The surface this binder covers on CbiX, a cobalamin (vitamin B12) biosynthesis protein from Negativicutes, is made of parts of two helices and the loops that follow them. It mixes charged side chains with a few hydrophobic ones. Nothing here has been tested at the bench: every structure and every effect on binding is a model's prediction.

The target sequence: MMNIGIVVLGHGSRASVGEANQVVFQVTDMVKARAGHDLVETAIMNRKSGLQDLPGAVRKLIARGARRVIIVPMFFANGMHIQSDIPEEINALKQEFPDVAITMTPHIGADPRIADILMERVQEVL

The starting minibinder, 64 residues long: SIEEIIARQFAELIEILRELRGSGDPLRRRYAYRAVLLEVQEEGKKHGYSPAEAERGVDAAVAQ

A model of the two together, with the target as the first chain:
């Protein structure tokens, strides 16, 4: 298999150990299990969290041997200011590592599986 | 110090660079080194260290 690195990108919160940040790391572990390898990193967009940001996550994957990096946004909607910063960071990373393919997927959005989860929660209290 | 920052926050990445010394894959070594250097330079900048100071710290850590 190619050396494919995955970044799970979350919004996060100011509290470095808060639930919002922990959920991103927990889902990253689930992605890692499904990918069957350890070239998976978390990136937290909220810079006040003190946690790994997108350039840090991508560079760590490259240091560990990734030649393709796929960034997967773990959120329902994109904020305008956050989205402008992310393309600039990706372009800078592409210039730093021209032989590494860096791609961002669509964000989660309104996926039907989210509705399935919500209905399960509804059923639990009926 | 920059040495303390590297030891506390970048130990795993430094070990990767140490393991790559003498490897037969110069592109792998070059990309790994550049990635680690940029991370250490970014963190060092937050503490007032120049890019050159960060580079010397990385090189010294890898040589150990």
């Amino acid at each position: 298999m190619m050396n494919i690195g995955i970044v799970v990108l979350g919004h996060g919160s100011r509290a470095s150990v808060g639930e919002a940040n922990q959920v991103v790391f927990q889902v990253t572990d689930m992605v890692k299990a499904r990918a069957g390898h350890d070239l998976v990193e978390t990136a937290i967009m909220n810079r006040k969290s003190g946690l790994q940001d997108l350039p840090g996550a991508v560079r760590k994957l490259i240091a560990r041997g990734a030649r393709r990096v796929i960034i997967v946004p773990m959120f329902f909607a994109n904020g305008m200011h956050i989205q402008s910063d992310i393309p600039e960071e990706i372009n800078a990373l592409k210039q730093e590592f021209p032989d590494v393919a860096i791609t961002m997927t669509p964000h989660i959005g309104a996926d039907p599986r989210i509705a399935d989860i919500l209905m399960e929660r509804v059923q639990e209290v009926l | 110090s920059i040495e303390e920052i590297i030891a506390r926050q970048f130990a795993e990445l430094i070990e990767i660079l140490r393991e790559l010394r003498g490897s037969g894959d110069p592109l792998r070594r070059r990309y790994a080194y550049r990635a680690v250097l940029l991370e250490v330079q970014e963190e060092g900048k937050k503490h007032g260290y120049s890019p050159a100071e960060a580079e010397r710290g990385v090189d010294a850590a890898v040589a150990q």

The start has no reliably predicted position on the target. It serves as the first lead, and each design is made from the current lead and compared with it.

## Design 1: positions 35 and 42

Q: Do Ala35→Tyr and Glu42→Trp together help or hurt?

A: They hurt, by prediction. Both put large aromatic rings on the binder's second helix. With no trustworthy pose before or after, contacts can't explain the loss, and neither mutation can be blamed alone.

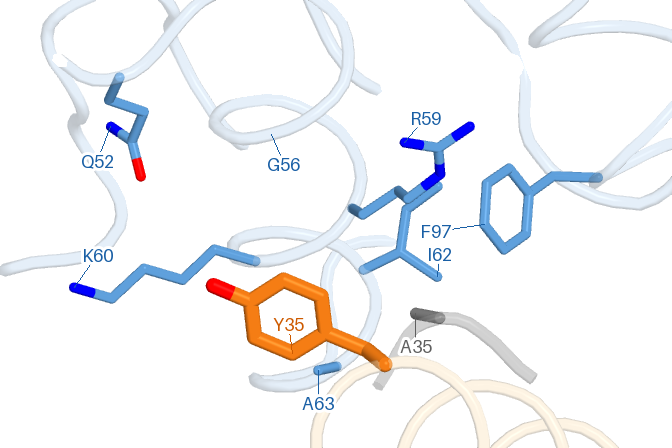
Ala35→Tyr, with the old side chain in gray, the new one in orange and target residues, including Arg59, Ile62, Ala63 and Phe97, in blue. In every panel, a dashed line is a polar contact in that particular model; only those that persist from model to model count as bonds in the text.

## Design 2: position 32

Q: What's the verdict on Ala32→Tyr?

A: Unfavourable, with weaker predicted binding. A methyl group on the second helix becomes a bulky ring, and the binder's placement stays uncertain.

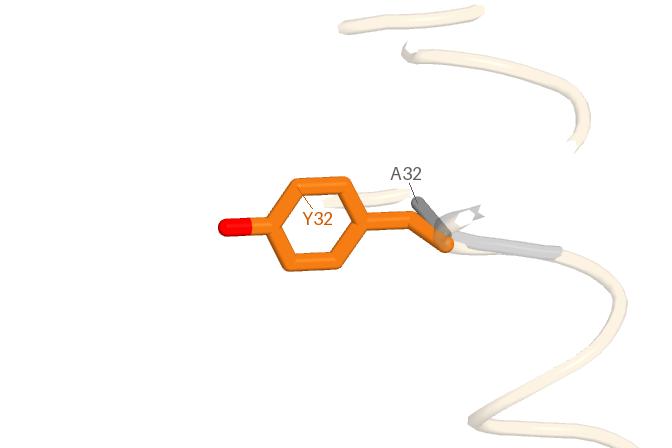
Ala32→Tyr, with the old binder laid onto the new pose and no target residue close enough to draw.

## Design 3: position 27

Q: What's the likely effect of Leu27→Tyr?

A: Likely a loss in binding. Tyrosine brings a ring and a hydroxyl to the early part of the second helix, but there is no dependable pose to show why that scores badly.

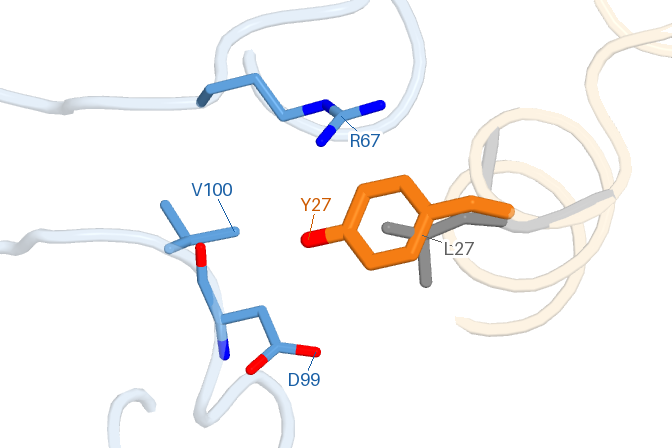
Leu27→Tyr with target Arg67, Asp99 and Val100.

## Design 4: position 32

Q: I'm deciding whether to order Ala32→Val. Should it bind better or worse than the current lead?

A: Worse; predicted binding drops, and docking remains unresolved. Valine and tyrosine are both larger than alanine and less inclined to form helices, so either property could be the trouble here.

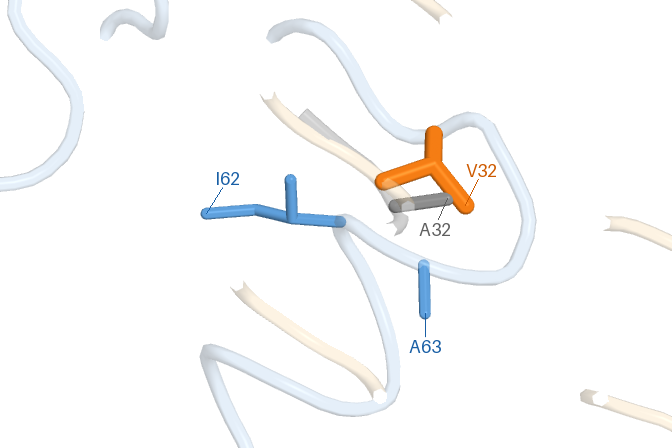
Ala32→Val with target Ile62 and Ala63.

## Design 5: position 31

Q: Does Tyr31→Glu help or hurt?

A: Neither, according to the model. Trading a ring for a negative charge on the second helix leaves the binder without a settled pose, so this says little about what the position needs.

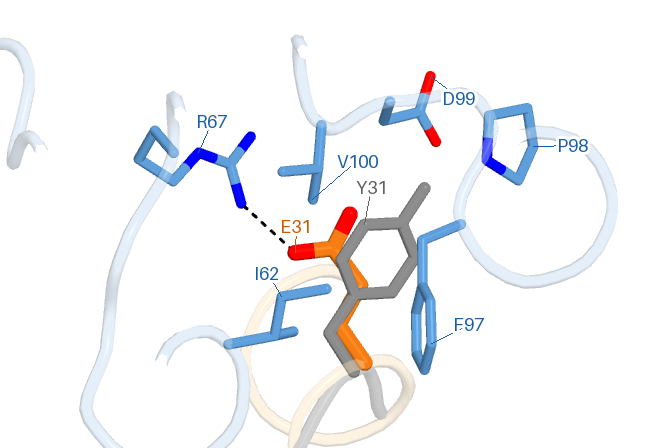
Tyr31→Glu with target Ile62, Arg67, Phe97, Asp99 and Val100.

## Design 6: position 27

Q: What's the verdict on Leu27→Ile?

A: Neutral. Predicted binding is about the same. The side chain keeps its size and oily character, with its branch closer to the backbone, and no clear interface emerges.

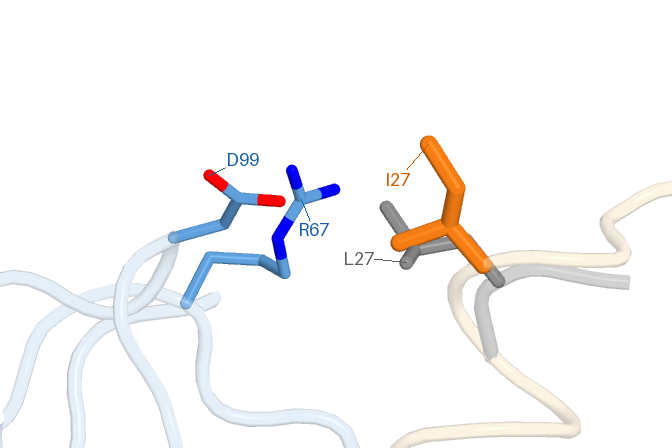
Leu27→Ile with target Arg67 and Asp99.

## Design 7: position 27

Q: What's the likely effect of Leu27→Gln?

A: Likely no real change. Glutamine offers hydrogen bonding, but the model still can't place the binder with confidence. The starting sequence remains the lead.

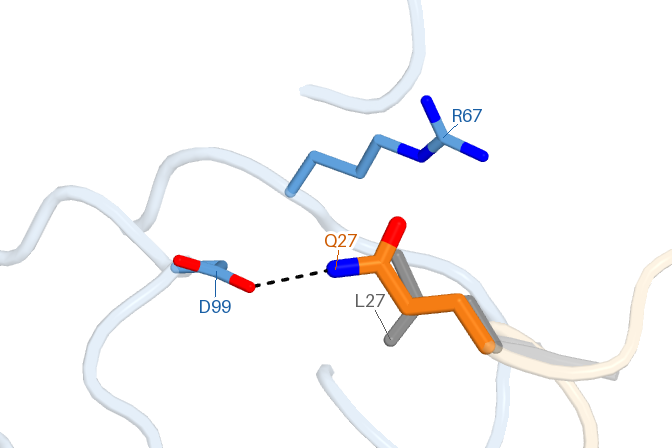
Leu27→Gln with target Arg67 and Asp99.

## Design 8: position 39

Q: If I order Glu39→Leu, should I expect better or worse binding?

A: Far better; predicted binding improves sharply. The binder now has a well-defined pose, with Leu39 on its second helix resting against Gly56, Arg59 and Lys60 of a target helix.

Glutamate might seem the natural partner for two positive residues. But arginine and lysine have long hydrocarbon stems, and glycine leaves an open spot beside them. Leucine probably covers that patch without the cost of burying a charge. This becomes the current lead.

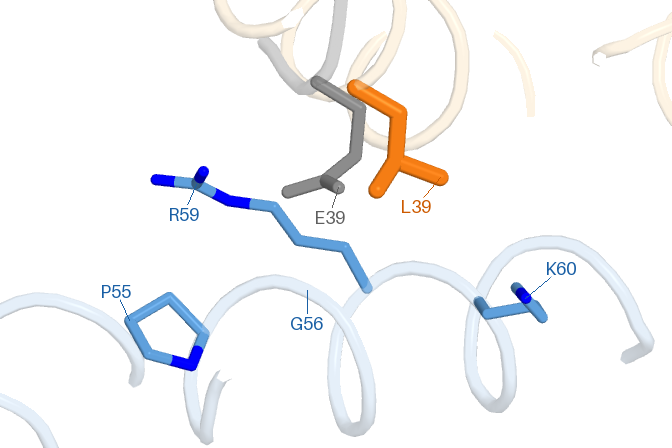
Glu39→Leu with target Pro55, Gly56, Arg59 and Lys60.

## Design 9: position 27

Q: Does Leu27→His help or hurt?

A: Neither, in the prediction. Leu27 lies against the target's loop residue Asp99, and histidine keeps that contact while adding a hydrogen bond to it. Elsewhere, binder Leu13 meets target Arg64, and binder Arg34 hydrogen bonds to the backbone of target Glu96. The additions bring no net gain, perhaps because exposed hydrogen bonds largely replace ones made with water. Leu27 stays.

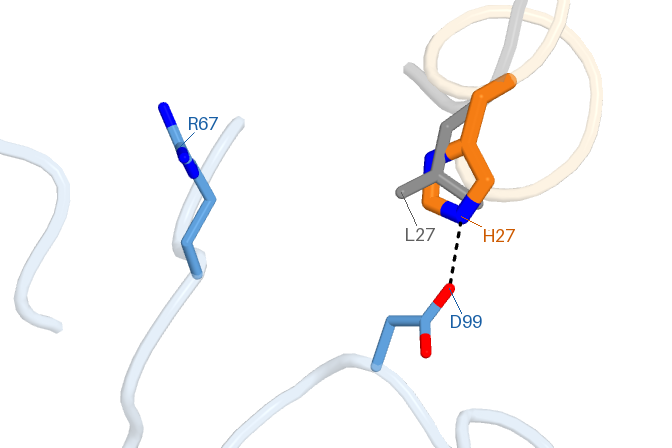
Leu27→His with target Arg67 and Asp99.

## Design 10: position 39

Q: What's the verdict on Leu39→Val?

A: Strongly unfavourable, with much weaker predicted binding. Of leucine's three target partners, valine keeps Arg59 and loses Gly56 and Lys60. A new salt bridge from binder Glu12 to target Arg64 doesn't compensate. The position seems to need reach as well as hydrophobicity, and valine is a carbon shorter.

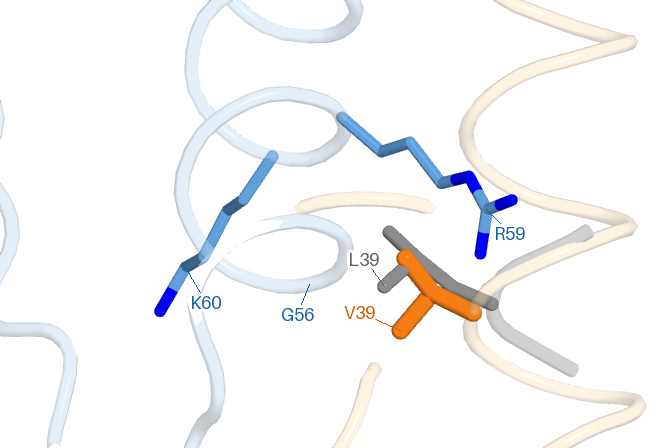
Leu39→Val with target Gly56, Arg59 and Lys60.

## Design 11: position 28

Q: What's the likely effect of Arg28→Glu?

A: Likely a loss in binding. Arg28, on the binder's second helix, hydrogen bonds to the backbone of target Ala63 and lies against Gly65, where the target helix turns into a loop. Glutamate gives up both and only grazes target Arg67, though binder Ala32 gains contact with Ala63. Backbone carbonyls at a helix end welcome a positive hydrogen-bond donor, which may be why arginine suits the spot.

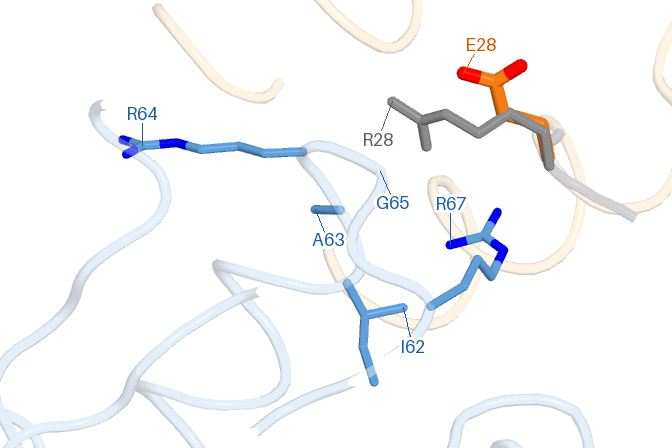
Arg28→Glu with target Ala63, Arg64, Gly65 and Arg67.

## Design 12: position 31

Q: I'm weighing an order for Tyr31→Leu. Is it expected to bind better or worse than the current lead?

A: Better; modelled binding improves. Tyrosine touches target Ile62, Phe97, Asp99 and Val100, and hydrogen bonds to both the side chain and backbone of Asp99. Leucine makes neither bond and sits against just Arg67 and Val100.

Meanwhile, binder Leu38 gains contact with target Phe97. The smaller side chain may let the helix seat more comfortably, although the contacts alone don't establish that. Leu31 joins Leu39 in the current lead.

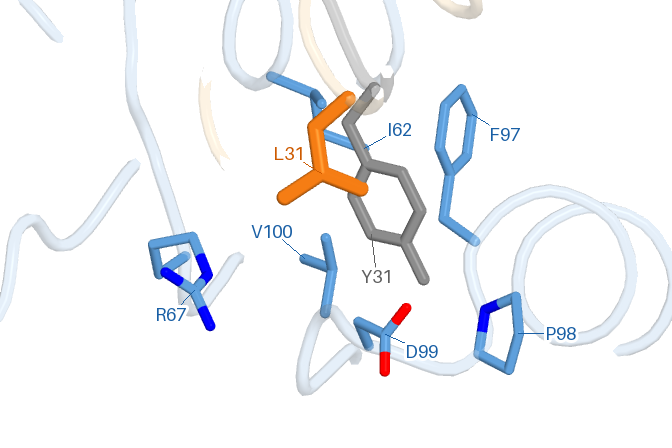
Tyr31→Leu with target Ile62, Arg67, Phe97, Asp99 and Val100.

## Design 13: position 35

Q: Does Ala35→Gln help or hurt?

A: It hurts badly, by prediction. Binder Ala35 nestles among target Arg59, Ile62, Ala63 and Phe97, and with glutamine there the model no longer finds a reliable pose. The space probably fits little more than a methyl group. Design 1 agrees with that reading, though its tyrosine came with a second mutation.

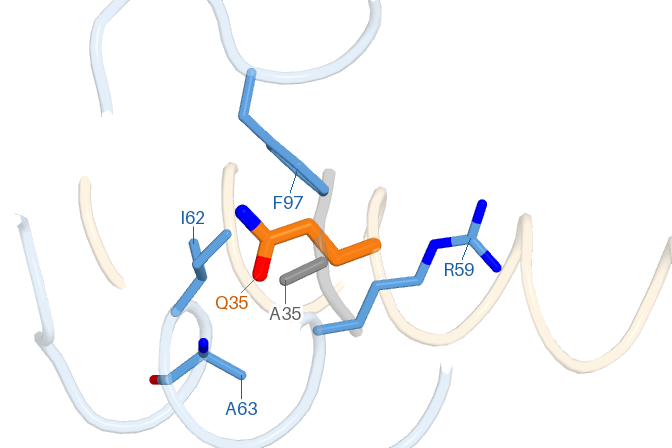
Ala35→Gln with target Arg59, Ile62, Ala63 and Phe97.

## Design 14: positions 26 and 42

Q: What's the verdict on Pro26→Glu together with Glu42→Asp?

A: Favourable: predicted binding improves. Position 26, near the start of the binder's second helix, has no consistent target contact as either residue. Position 42, further along, only brushes target Arg59 before and after. The contacts therefore don't explain the gain, and the credit can't be split. Both mutations enter the current lead.

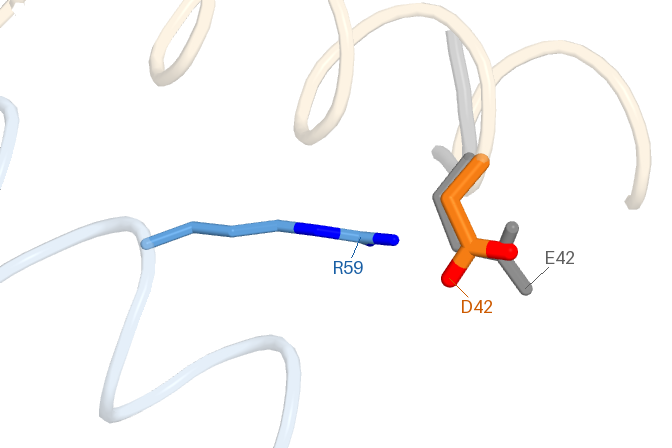
Glu42→Asp with target Arg59.

## Design 15: position 27

Q: What's the likely effect of Leu27→Lys?

A: Likely a loss in binding. In this lead, Leu27 touches both Arg67 and Asp99 on the target. Lysine keeps only Asp99, without forming a salt bridge, and binder Arg28 loses its contact with target Gly65. A positive charge may sit poorly so close to Arg67, which would fit the tolerance of histidine, glutamine and isoleucine, though it leaves tyrosine's loss unexplained.

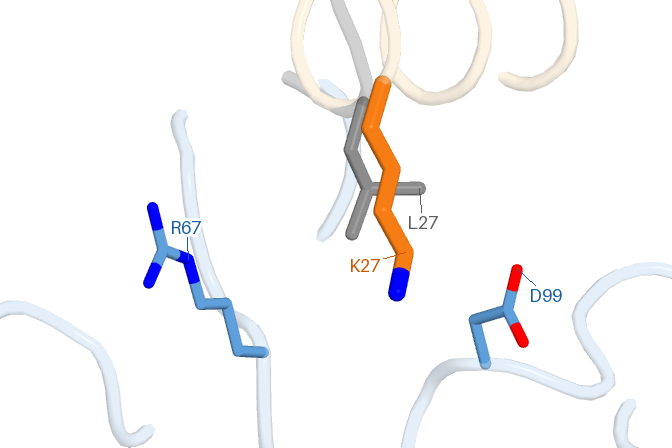
Leu27→Lys with target Arg67 and Asp99.

## Design 16: position 28

Q: Before I order Arg28→Tyr, is it predicted to bind better or worse than the current lead?

A: Far worse; predicted binding drops steeply. Tyrosine keeps arginine's hydrogen bond to the target's Ala63 backbone and its contact with Gly65, then adds a bond to the Gly65 backbone and packing against Arg64. Binder Ala32 also reaches Ala63, and binder Asp42 forms a salt bridge with target Arg59.

These contacts don't account for the drop. Both tyrosine and glutamate remove a positive charge from beside the target's helix end, so that charge may matter more than extra contacts.

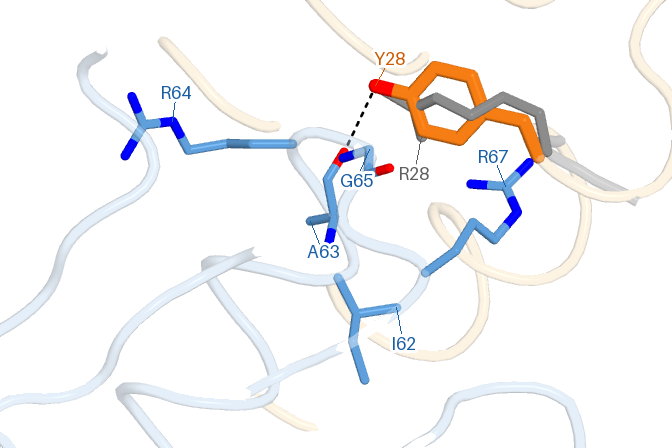
Arg28→Tyr with target Ala63, Arg64, Gly65 and Arg67.

## What this target wants

The best design overall is design 14, which carries Pro26→Glu, Tyr31→Leu, Glu39→Leu and Glu42→Asp. It has a confidently modelled interface and is predicted to bind far better than the start.

Its sequence: SIEEIIARQFAELIEILRELRGSGDELRRRLAYRAVLLLVQDEGKKHGYSPAEAERGVDAAVAQ

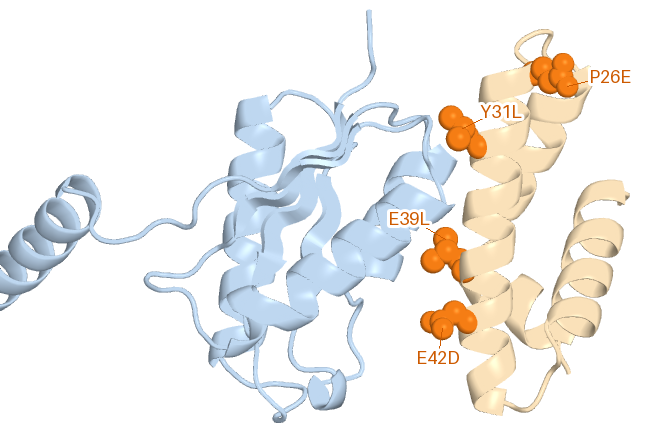
The whole final complex, with the target in pale blue, the binder in pale orange and side chains that differ from the start as orange spheres.

The predictions favour an interface carried by one face of the binder's second helix. Position 39 wants a hydrophobic side chain long enough to cover target Gly56, Arg59 and Lys60, and leucine does this best of those tried. Position 35 favours tiny alanine, tucked against Ile62, Ala63 and Phe97. Position 31 prefers leucine to tyrosine beside Arg67 and Val100, and position 28 prefers arginine at the Ala63 backbone. Position 27 is more forgiving, though nothing tried beats leucine.

Three unvaried binder residues complete the interface. Leu38 lies against target Arg59, Glu96 and Phe97, Arg34 bonds to the Glu96 backbone and touches Phe97, and Ile16 on the first helix meets Arg64. Glu26 and Asp42 are favoured only as a pair.

The predictions argue against enlarging Ala32 or Ala35, putting valine or glutamate at 39, replacing Arg28 with glutamate or tyrosine, and placing lysine or tyrosine at 27. On this surface, they favour side chains of the right size and character over extra hydrogen bonds and salt bridges.